# Fitting an antibody Fv to an AsnC/Lrp ligand-binding domain

This site asks a binder to cover exposed aromatic side chains while accommodating charged groups and bare backbone right beside them. Burying the former is usually favorable, whereas burying the latter without polar partners is costly. The target was the ligand-binding domain of an AsnC/Lrp transcription regulator from Candidatus Lokiarchaeota archaeon. All structures were modeled, so every binding effect here is a prediction, not a measurement.

Target: MTVKALIFCKIFHSSTKRVVEQFNQISEIRKVFSLTGDYDILCEVQVENTEMLYKVFSEKIDPIEGIAKTNTHVIMKSWEK

Starting Fv: VH: QVQLQQWGAGLLKPSETLSLTCAVYGGSLSGRLWSWIRQPPGKGLEWIGEIDQSGDTNYNPSLKSRVTMSVDTSKNQFSLKVSSVTAADTAVYFCARLGSGPGALDVWGKGTTVTVSS VL: QSVLTQPPSASGTPGQRVSISCSGSSSIIRDNDVWWYQQLPGTAPKLLIFNNAMRPSGVPDRFSGSKSGTSASLAISGLRSEDEADYYCAADLISEDLIVFGTGTKVTVL

Backbone model:
């Protein structure tokens, strides 16, 4: 069973390119979207379990400079065509 | 790994300006948000505000008129000033880091007790 | 003023389960990640739960968080004397650029 989450990120001015480049090197980050509105970037993360999600947050995402704030939603169910 | 050390004057008279400084060790001040939080004796936590490396701030509306935060990137430090203090400003003051991964205040200073004489 | 409300106190005997509620206006808990802090006497708050239910490294799994609609909850199972502390929920209201803390709950181990 896997865990998927959406991480909404506010990025400091002029940091978007560098932050996205660092996100692209994180294998657990499956998709990265540029957004309109209150957030700048959305990441889709996929891991084996919630303990691994914590490790991605603490060991891979947190060291990235330029991410001002994050708001994370764990995906409970998805519908696809 | 990231640690915060804080200091400042602990005893003030009414109308003076409270001034506290927080130094960041084991990490850079740049690329993150940094907060001050206070706790009056026997009471809950109150967020004061946050600041980034460029000096851009967001303040709690309840305190905004009296609060000024600043950064000194060359010293890896950020500071709090609260003007025109009264006994109501007596509290333990904490600095804290907003963790980008957790999206939460995850590293805290040990606190500085500030007492405003009546 | 945005407020997160908690019961002022909670108690249990060793081994019991204690739950602490955190509620606010309809959108605060629904729209924002909830954090939980433990504050032992005379110390700074320690992050206990973030992202509604995630435990940082070193936090025992007997601490669990949950969120339903407009309410969040912290549960302490297998209560121990060292759990006697104040507990605060919190949220970053990102659209308002405002961090709010709950009113706090003193947990007593009988």
């Amino acid at each position: 069973m896997t865990v998927k989450a959406l991480i909404f990120c506010k990025i400091f001015h002029s940091s978007t390119k560098r932050v996205v480049e660092q996100f692209n090197q994180i294998s657990e980050i499956r998709k990265v979207f540029s957004l309109t509105g209150d957030y700048d970037i959305l990441c889709e993360v996929q891991v084996e379990n919630t303990e691994m999600l914590y490790k991605v947050f603490s060991e891979k995402i947190d060291p990235i400079e330029g991410i001002a704030k994050t708001n994370t939603h764990v995906i409970m169910k998805s519908w696809e065509k | 790994q990231v640690q915060l050390q804080q200091w400042g004057a602990g005893l003030l008279k009414p109308s003076e300006t409270l001034s506290l400084t927080c130094a960041v060790y084991g990490g850079s001040l740049s690329g993150r948000l940094w907060s001050w939080i206070r706790q009056p004796p026997g009471k809950g936590l109150e967020w004061i505000g946050e600041i980034d490396q460029s000096g851009d701030t967001n303040y709690n509306p309840s305190l905004k008129s009296r609060v000024t935060m600043s950064v000194d990137t060359s010293k890896n430090q950020f500071s709090l000033k609260v003007s025109s203090v009264t006994a109501a400003d007596t509290a333990v003051y904490f600095c804290a880091r907003l963790g980008s991964g957790p999206g939460a205040l995850d590293v805290w200073g040990k606190g500085t007790t500030v007492t405003v004489s009546s | 003023q945005s407020v997160l409300t908690q019961p002022p106190s909670a108690s249990g005997t060793p081994g019991q389960r204690v739950s602490i509620s955190c509620s606010g206006s309809s959108s605060i808990i629904r729209d924002n990640d909830v954090w939980w802090y433990q504050q032992l006497p005379g110390t700074a708050p320690k992050l206990l739960i973030f992202n509604n239910a995630m435990r940082p490294s070193g936090v025992p799994d007997r601490f669990s968080g949950s969120k339903s609609g407009t309410s969040a909850s912290l549960a302490i199972s297998g209560l121990r004397s060292e759990d006697e502390a104040d507990y605060y929920c919190a949220a970053d209201l990102i659209s308002e650029d405002l961090i709010v803390f709950g009113t706090g709950t003193k947990v007593t181990v009988l």

H: and L: mark the antibody's heavy and light chains, and unprefixed residues belong to the target. Numbering runs sequentially along each chain. Each variant was built on and compared with the baseline, the best design up to that point.

## H:R32K/H:G101F

Swapping in H:R32K/H:G101F reduced predicted binding. In CDR-H1, H:Lys32 kept arginine's salt bridge and hydrogen bond to Asp62. In CDR-H3, H:Phe101 gained packing against Tyr54 and Phe57, but L:Phe50 lost Tyr54 and L:Asp33 lost its bond to the Thr72 backbone. The new ring may have competed with the light chain for space.

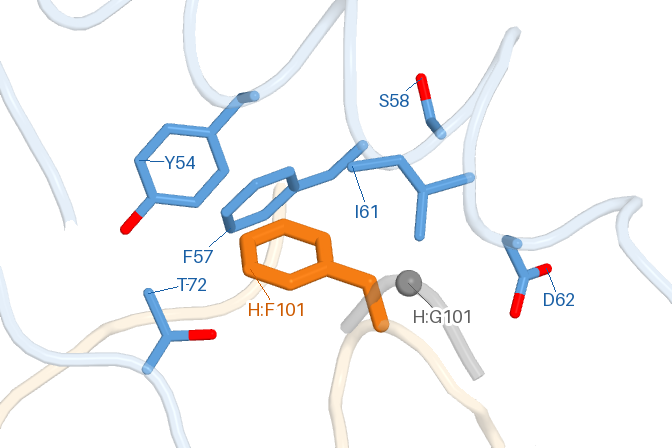
H:G101F near Tyr54, Phe57 and Asp62, with the old side chain gray, the new one orange and target residues blue. In every panel, a dashed line is a polar contact in that particular model; the text follows the consensus of the predictions, so the two can differ.

## H:S28R/H:E50L/L:N32D

Predicted binding was essentially unchanged by H:S28R/H:E50L/L:N32D. H:Arg28 turned a glancing contact with Glu65 into a salt bridge, while H:Leu50 gave up the CDR-H2 bridge to Lys69. L:Asp32 lost only a faint touch on Asn71. The gain and losses may have canceled.

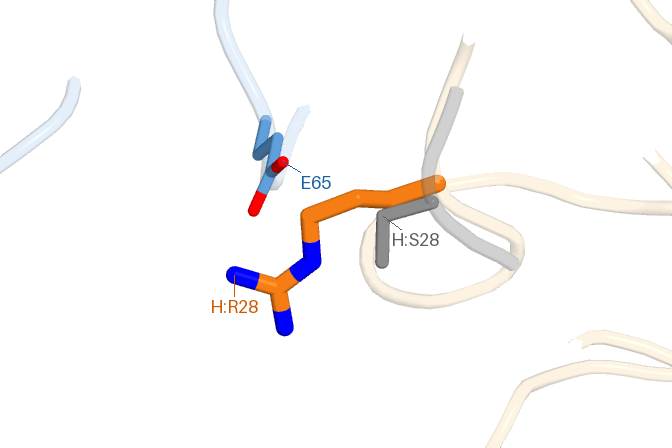
H:S28R beside Glu65.

## H:L33Y/L:M54F

The H:L33Y/L:M54F variant was about as likely to bind as the baseline, by the model. H:Tyr33 covered Phe12, Ala68 and Lys69, just as leucine had. In CDR-L2, L:Phe54 kept Leu53 but exchanged Tyr54 and Phe57 for Thr50 and Val74, apparently relocating packing without improving it.

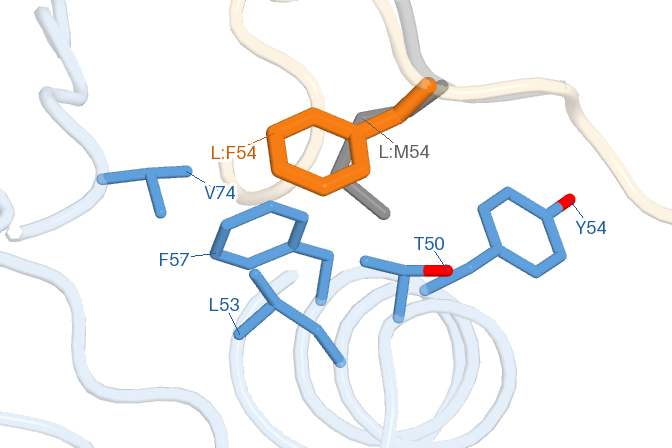
L:M54F among Thr50, Leu53, Tyr54, Phe57 and Val74.

## L:M54F

Alone, L:M54F left predicted binding about the same. The ring retained methionine's contacts with Leu53 and Phe57 and traded Tyr54 for Val74. This nonpolar patch seemed to accept either side chain.

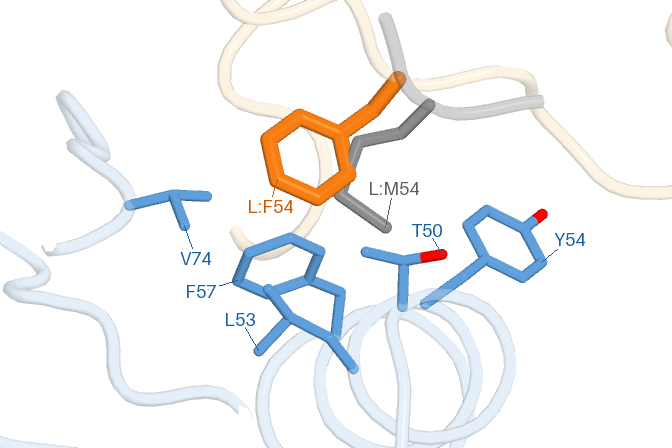
L:M54F with Leu53, Phe57 and Val74.

## H:L33P/H:S100N

H:L33P/H:S100N made a far poorer predicted binder. H:Pro33 kept Ala68 but lost Phe12 and Lys69. H:Asn100 bonded to the backbones of Asp62 and Ile64 instead of Ile67, and neighboring H:Gly101 lost its bond to Asp62. Lost packing, proline's backbone constraint or a disturbed CDR-H3 could each have been responsible.

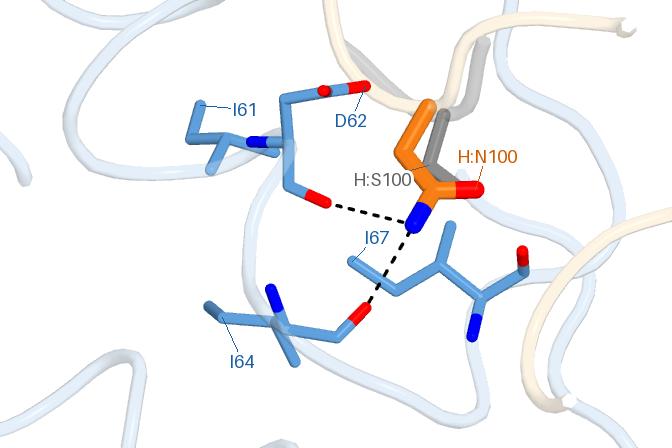
H:S100N near Ile61, Asp62, Ile64 and Ile67.

## L:I94P/L:S95D

The CDR-L3 swaps L:I94P/L:S95D were expected to reduce affinity. Isoleucine had rested against Tyr39 and Lys69, whereas proline only grazed Lys10 and Tyr39. L:Asp95 brought a negative charge near Asp38, probably a repulsive pairing. The salt bridge from L:Asp97 to Lys10 also disappeared.

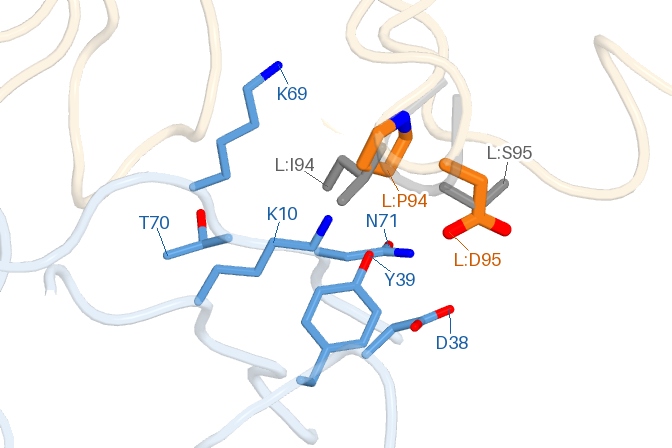
L:I94P/L:S95D near Lys10, Asp38, Tyr39 and Lys69.

## H:R32K/H:G101S/L:D33N

With H:R32K/H:G101S/L:D33N, the Fv was less likely to bind, by the model. H:Lys32 lacked arginine's salt bridge to Asp62, although H:Ser101 added hydrogen bonds to Asp62 and Thr70, and L:Asn33 added one to Asn71. Interface hydrogen bonds replace bonds to water, which may be why adding them did not pay.

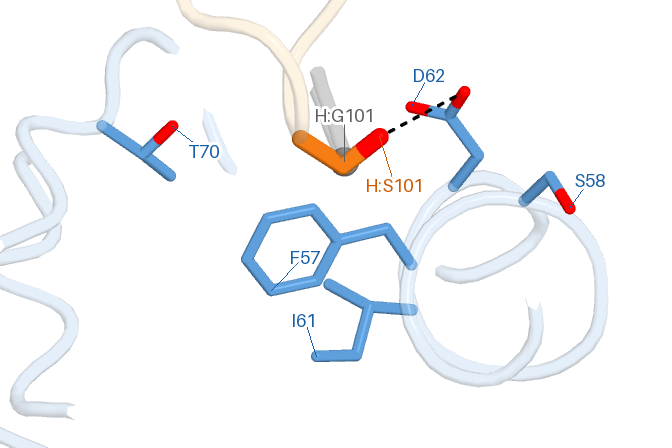
H:G101S beside Phe57, Asp62 and Thr70.

## H:R32K/L:M54F

Combining H:R32K/L:M54F gave a comparable predicted binder. H:Lys32 held the Asp62 backbone without a salt bridge, L:Phe54 lay against Leu53 and Val74, and the H:Gly101 backbone gained a bond to Thr70. Lysine's tolerance here suggested that its partner swaps caused the earlier losses.

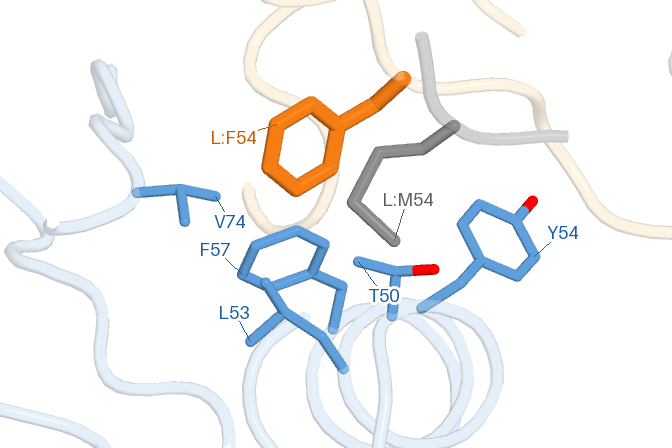
L:M54F near Leu53 and Val74.

## H:P102L

H:P102L improved predicted binding and was carried into the baseline. Proline in CDR-H3 had only brushed Phe57, Asp62 and Thr70, while leucine packed against Tyr54. This single swap probably helped by covering aromatic surface on the target helix, and perhaps by freeing the loop's backbone.

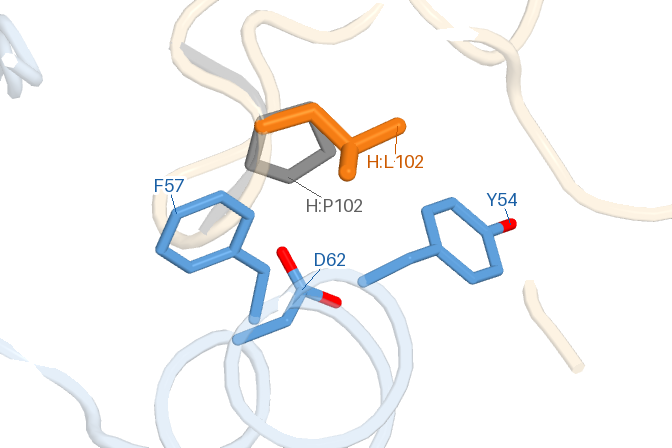
H:P102L with Tyr54, Phe57 and Asp62.

## H:G99K/H:G101F

Predicted binding was sharply reduced by H:G99K/H:G101F. H:Lys99 formed a salt bridge to Asp62, which glycine had scarcely touched, and H:Phe101 reached Tyr54, Phe57 and Ser58. However, H:Arg97 lost its bridge to Asp62, H:Ser100 its backbone bond to Asp62, and H:Gly31 its backbone bond to Gly66. Bulk in place of two glycines likely unsettled this network.

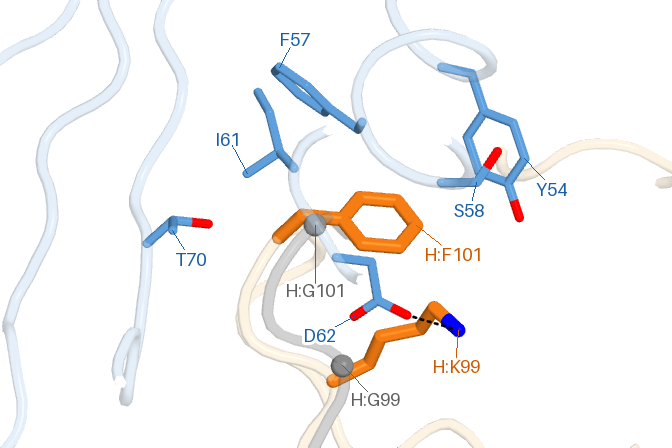
H:G99K/H:G101F near Tyr54, Phe57, Ser58 and Asp62.

## H:D52L

The CDR-H2 swap H:D52L produced a much poorer predicted binder. Both side chains lay against Phe12, and H:Ser30 even gained a hydrogen bond to Glu65, so the contacts did not explain the result. Aspartate may have supported the loop's own shape.

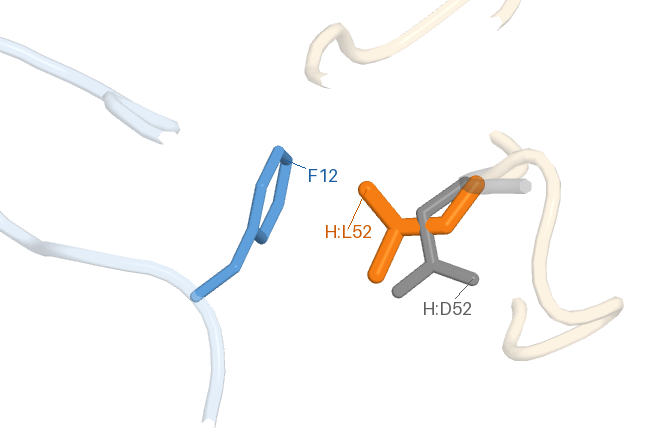
H:D52L beside Phe12.

## H:R32Y/H:D106N

H:R32Y/H:D106N was expected to enhance affinity, and both swaps joined the baseline. H:Tyr32 bonded to the backbones of Asp62 and Pro63 and leaned on Glu65. In CDR-H3, H:Asn106 replaced a like-charge approach to Asp62 with a hydrogen bond, and the H:Leu102 backbone bonded there too.

The salt bridges from H:Arg32 and H:Arg97 both vanished, suggesting that neutral donors could serve Asp62 well once the nearby acid was gone. Neither swap was tested alone.

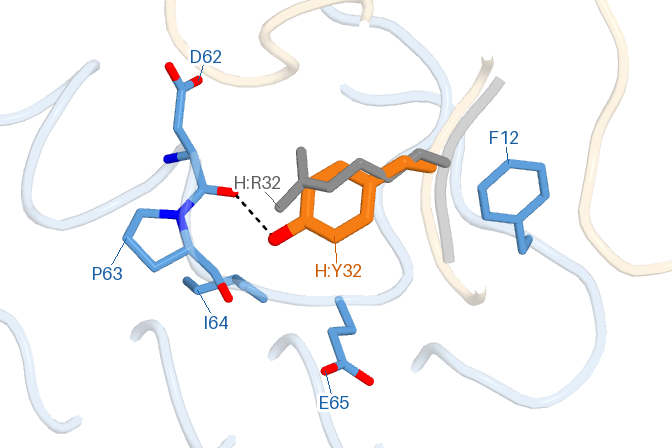
H:R32Y near Asp62, Pro63 and Glu65.

## H:Y32K/H:G101S/H:L102P

By the model, H:Y32K/H:G101S/H:L102P was far less likely to bind. H:Pro102 lost leucine's packing on Tyr54 and Phe57 and, having no backbone NH, could not donate to Asp62. H:Lys32 gave up Pro63 and Glu65, and H:Asn106 lost its bond to Asp62. New packing by H:Ser101 and two recovered salt bridges evidently did not compensate.

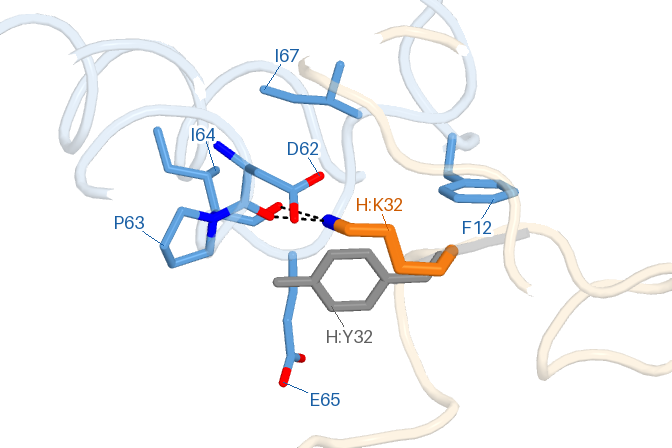
H:Y32K beside Asp62, Pro63, Ile64 and Glu65.

## H:L102I

H:L102I made no clear difference to predicted binding, so leucine stayed. Isoleucine preserved the Tyr54 and Phe57 contacts and the backbone bond to Asp62, and also reached Ser58. Aliphatic character and a free NH seemed to matter more than where the side chain branched.

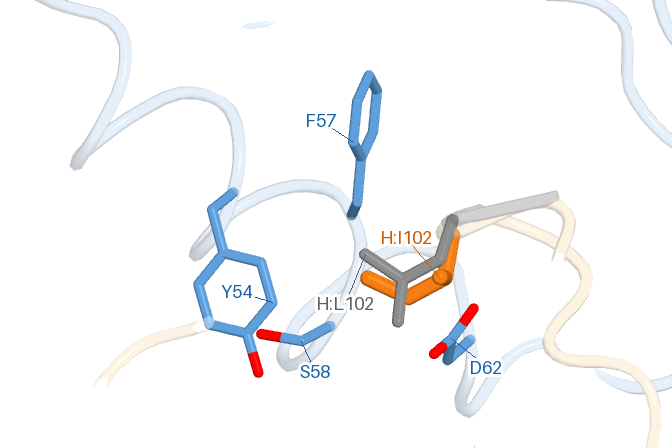
H:L102I with Tyr54, Phe57, Ser58 and Asp62.

## H:G31L/H:G103N/L:M54F

H:G31L/H:G103N/L:M54F was a better predicted binder and became the baseline. H:Leu31 kept the backbone bond to Gly66 while adding packing against Phe12, Glu65 and Gly66. H:Asn103 bonded to the backbone of Thr70, a residue glycine had merely skimmed. L:Phe54 exchanged Leu53 for Val74, and L:Asn51 lost a bond to Thr72.

Because L:M54F had been neutral earlier, the heavy-chain swaps were the likelier contributors, though neither was isolated.

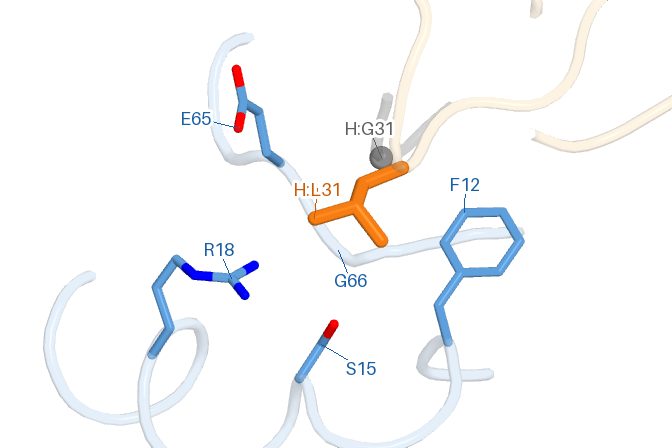
H:G31L near Phe12, Glu65 and Gly66.

## H:Y32K/H:G101H/H:L102P

The swaps H:Y32K/H:G101H/H:L102P were expected to reduce affinity greatly. H:Lys32 retained only marginal contacts, and H:Pro102 had no stable ones. H:His101 engaged Phe57, Ile61 and Thr70, but heavy-chain positions 100 to 102 all lost their backbone bonds to Asp62. The bond from H:Leu31 to Gly66 went too, suggesting that both loops had lost their seating.

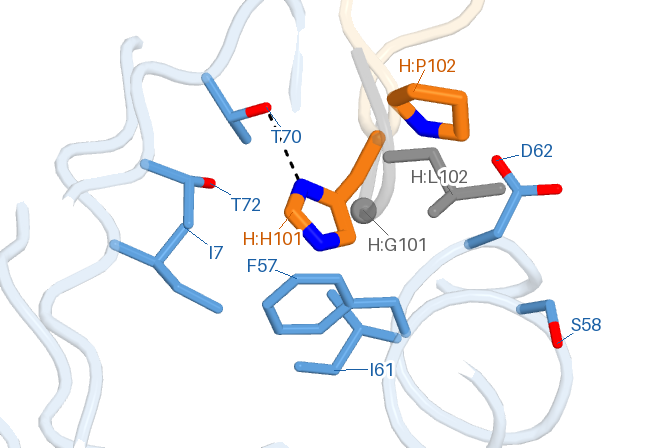
H:G101H/H:L102P near Phe57, Ile61, Asp62 and Thr70.

## The final design

The best design came from the H:G31L/H:G103N/L:M54F variant and carried H:G31L/H:R32Y/H:P102L/H:G103N/H:D106N/L:M54F in total. It was a far better predicted binder than the starting Fv, with a confidently modeled interface.

Final Fv: VH: QVQLQQWGAGLLKPSETLSLTCAVYGGSLSLYLWSWIRQPPGKGLEWIGEIDQSGDTNYNPSLKSRVTMSVDTSKNQFSLKVSSVTAADTAVYFCARLGSGLNALNVWGKGTTVTVSS VL: QSVLTQPPSASGTPGQRVSISCSGSSSIIRDNDVWWYQQLPGTAPKLLIFNNAFRPSGVPDRFSGSKSGTSASLAISGLRSEDEADYYCAADLISEDLIVFGTGTKVTVL

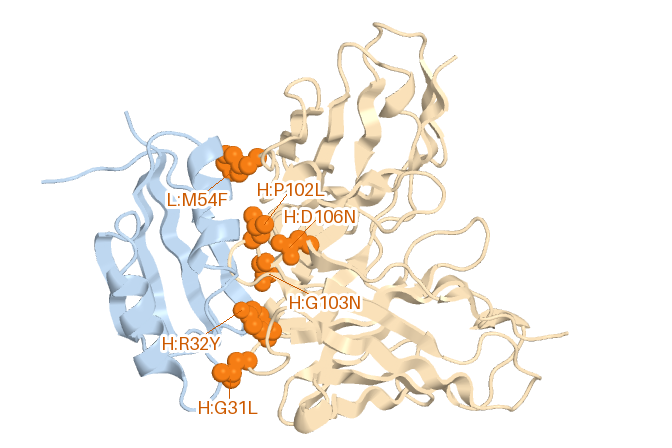
The final complex, with the target pale blue, the binder pale orange and side chains that differ from the start as orange spheres.

## What this target wants

The predictions favored surrounding Asp62 with neutral hydrogen-bond donors, supplied by H:Asn106 and the backbone from H:Ser100 to H:Leu102. They also favored leucine or isoleucine at H:102, against Tyr54 and Phe57. H:Leu31 at Phe12, H:Tyr32 along the Asp62 to Glu65 loop and H:Asn103 at the Thr70 backbone were supported only in combinations.

Around that core, H:Leu33 covered Phe12, L:Phe50 covered the aromatic helix face, and the acids H:Glu50 and L:Asp92 paired with Lys69. Methionine and phenylalanine both suited L:54.

The predictions disfavored proline at H:102 and leucine in place of H:Asp52. Every variant replacing H:Gly101 also fared worse, as did those with proline at H:33 or L:94 or an acid facing Asp38, although all carried other swaps. Overall, the model favored added packing that left the backbone bonds to Asp62 and Gly66 intact.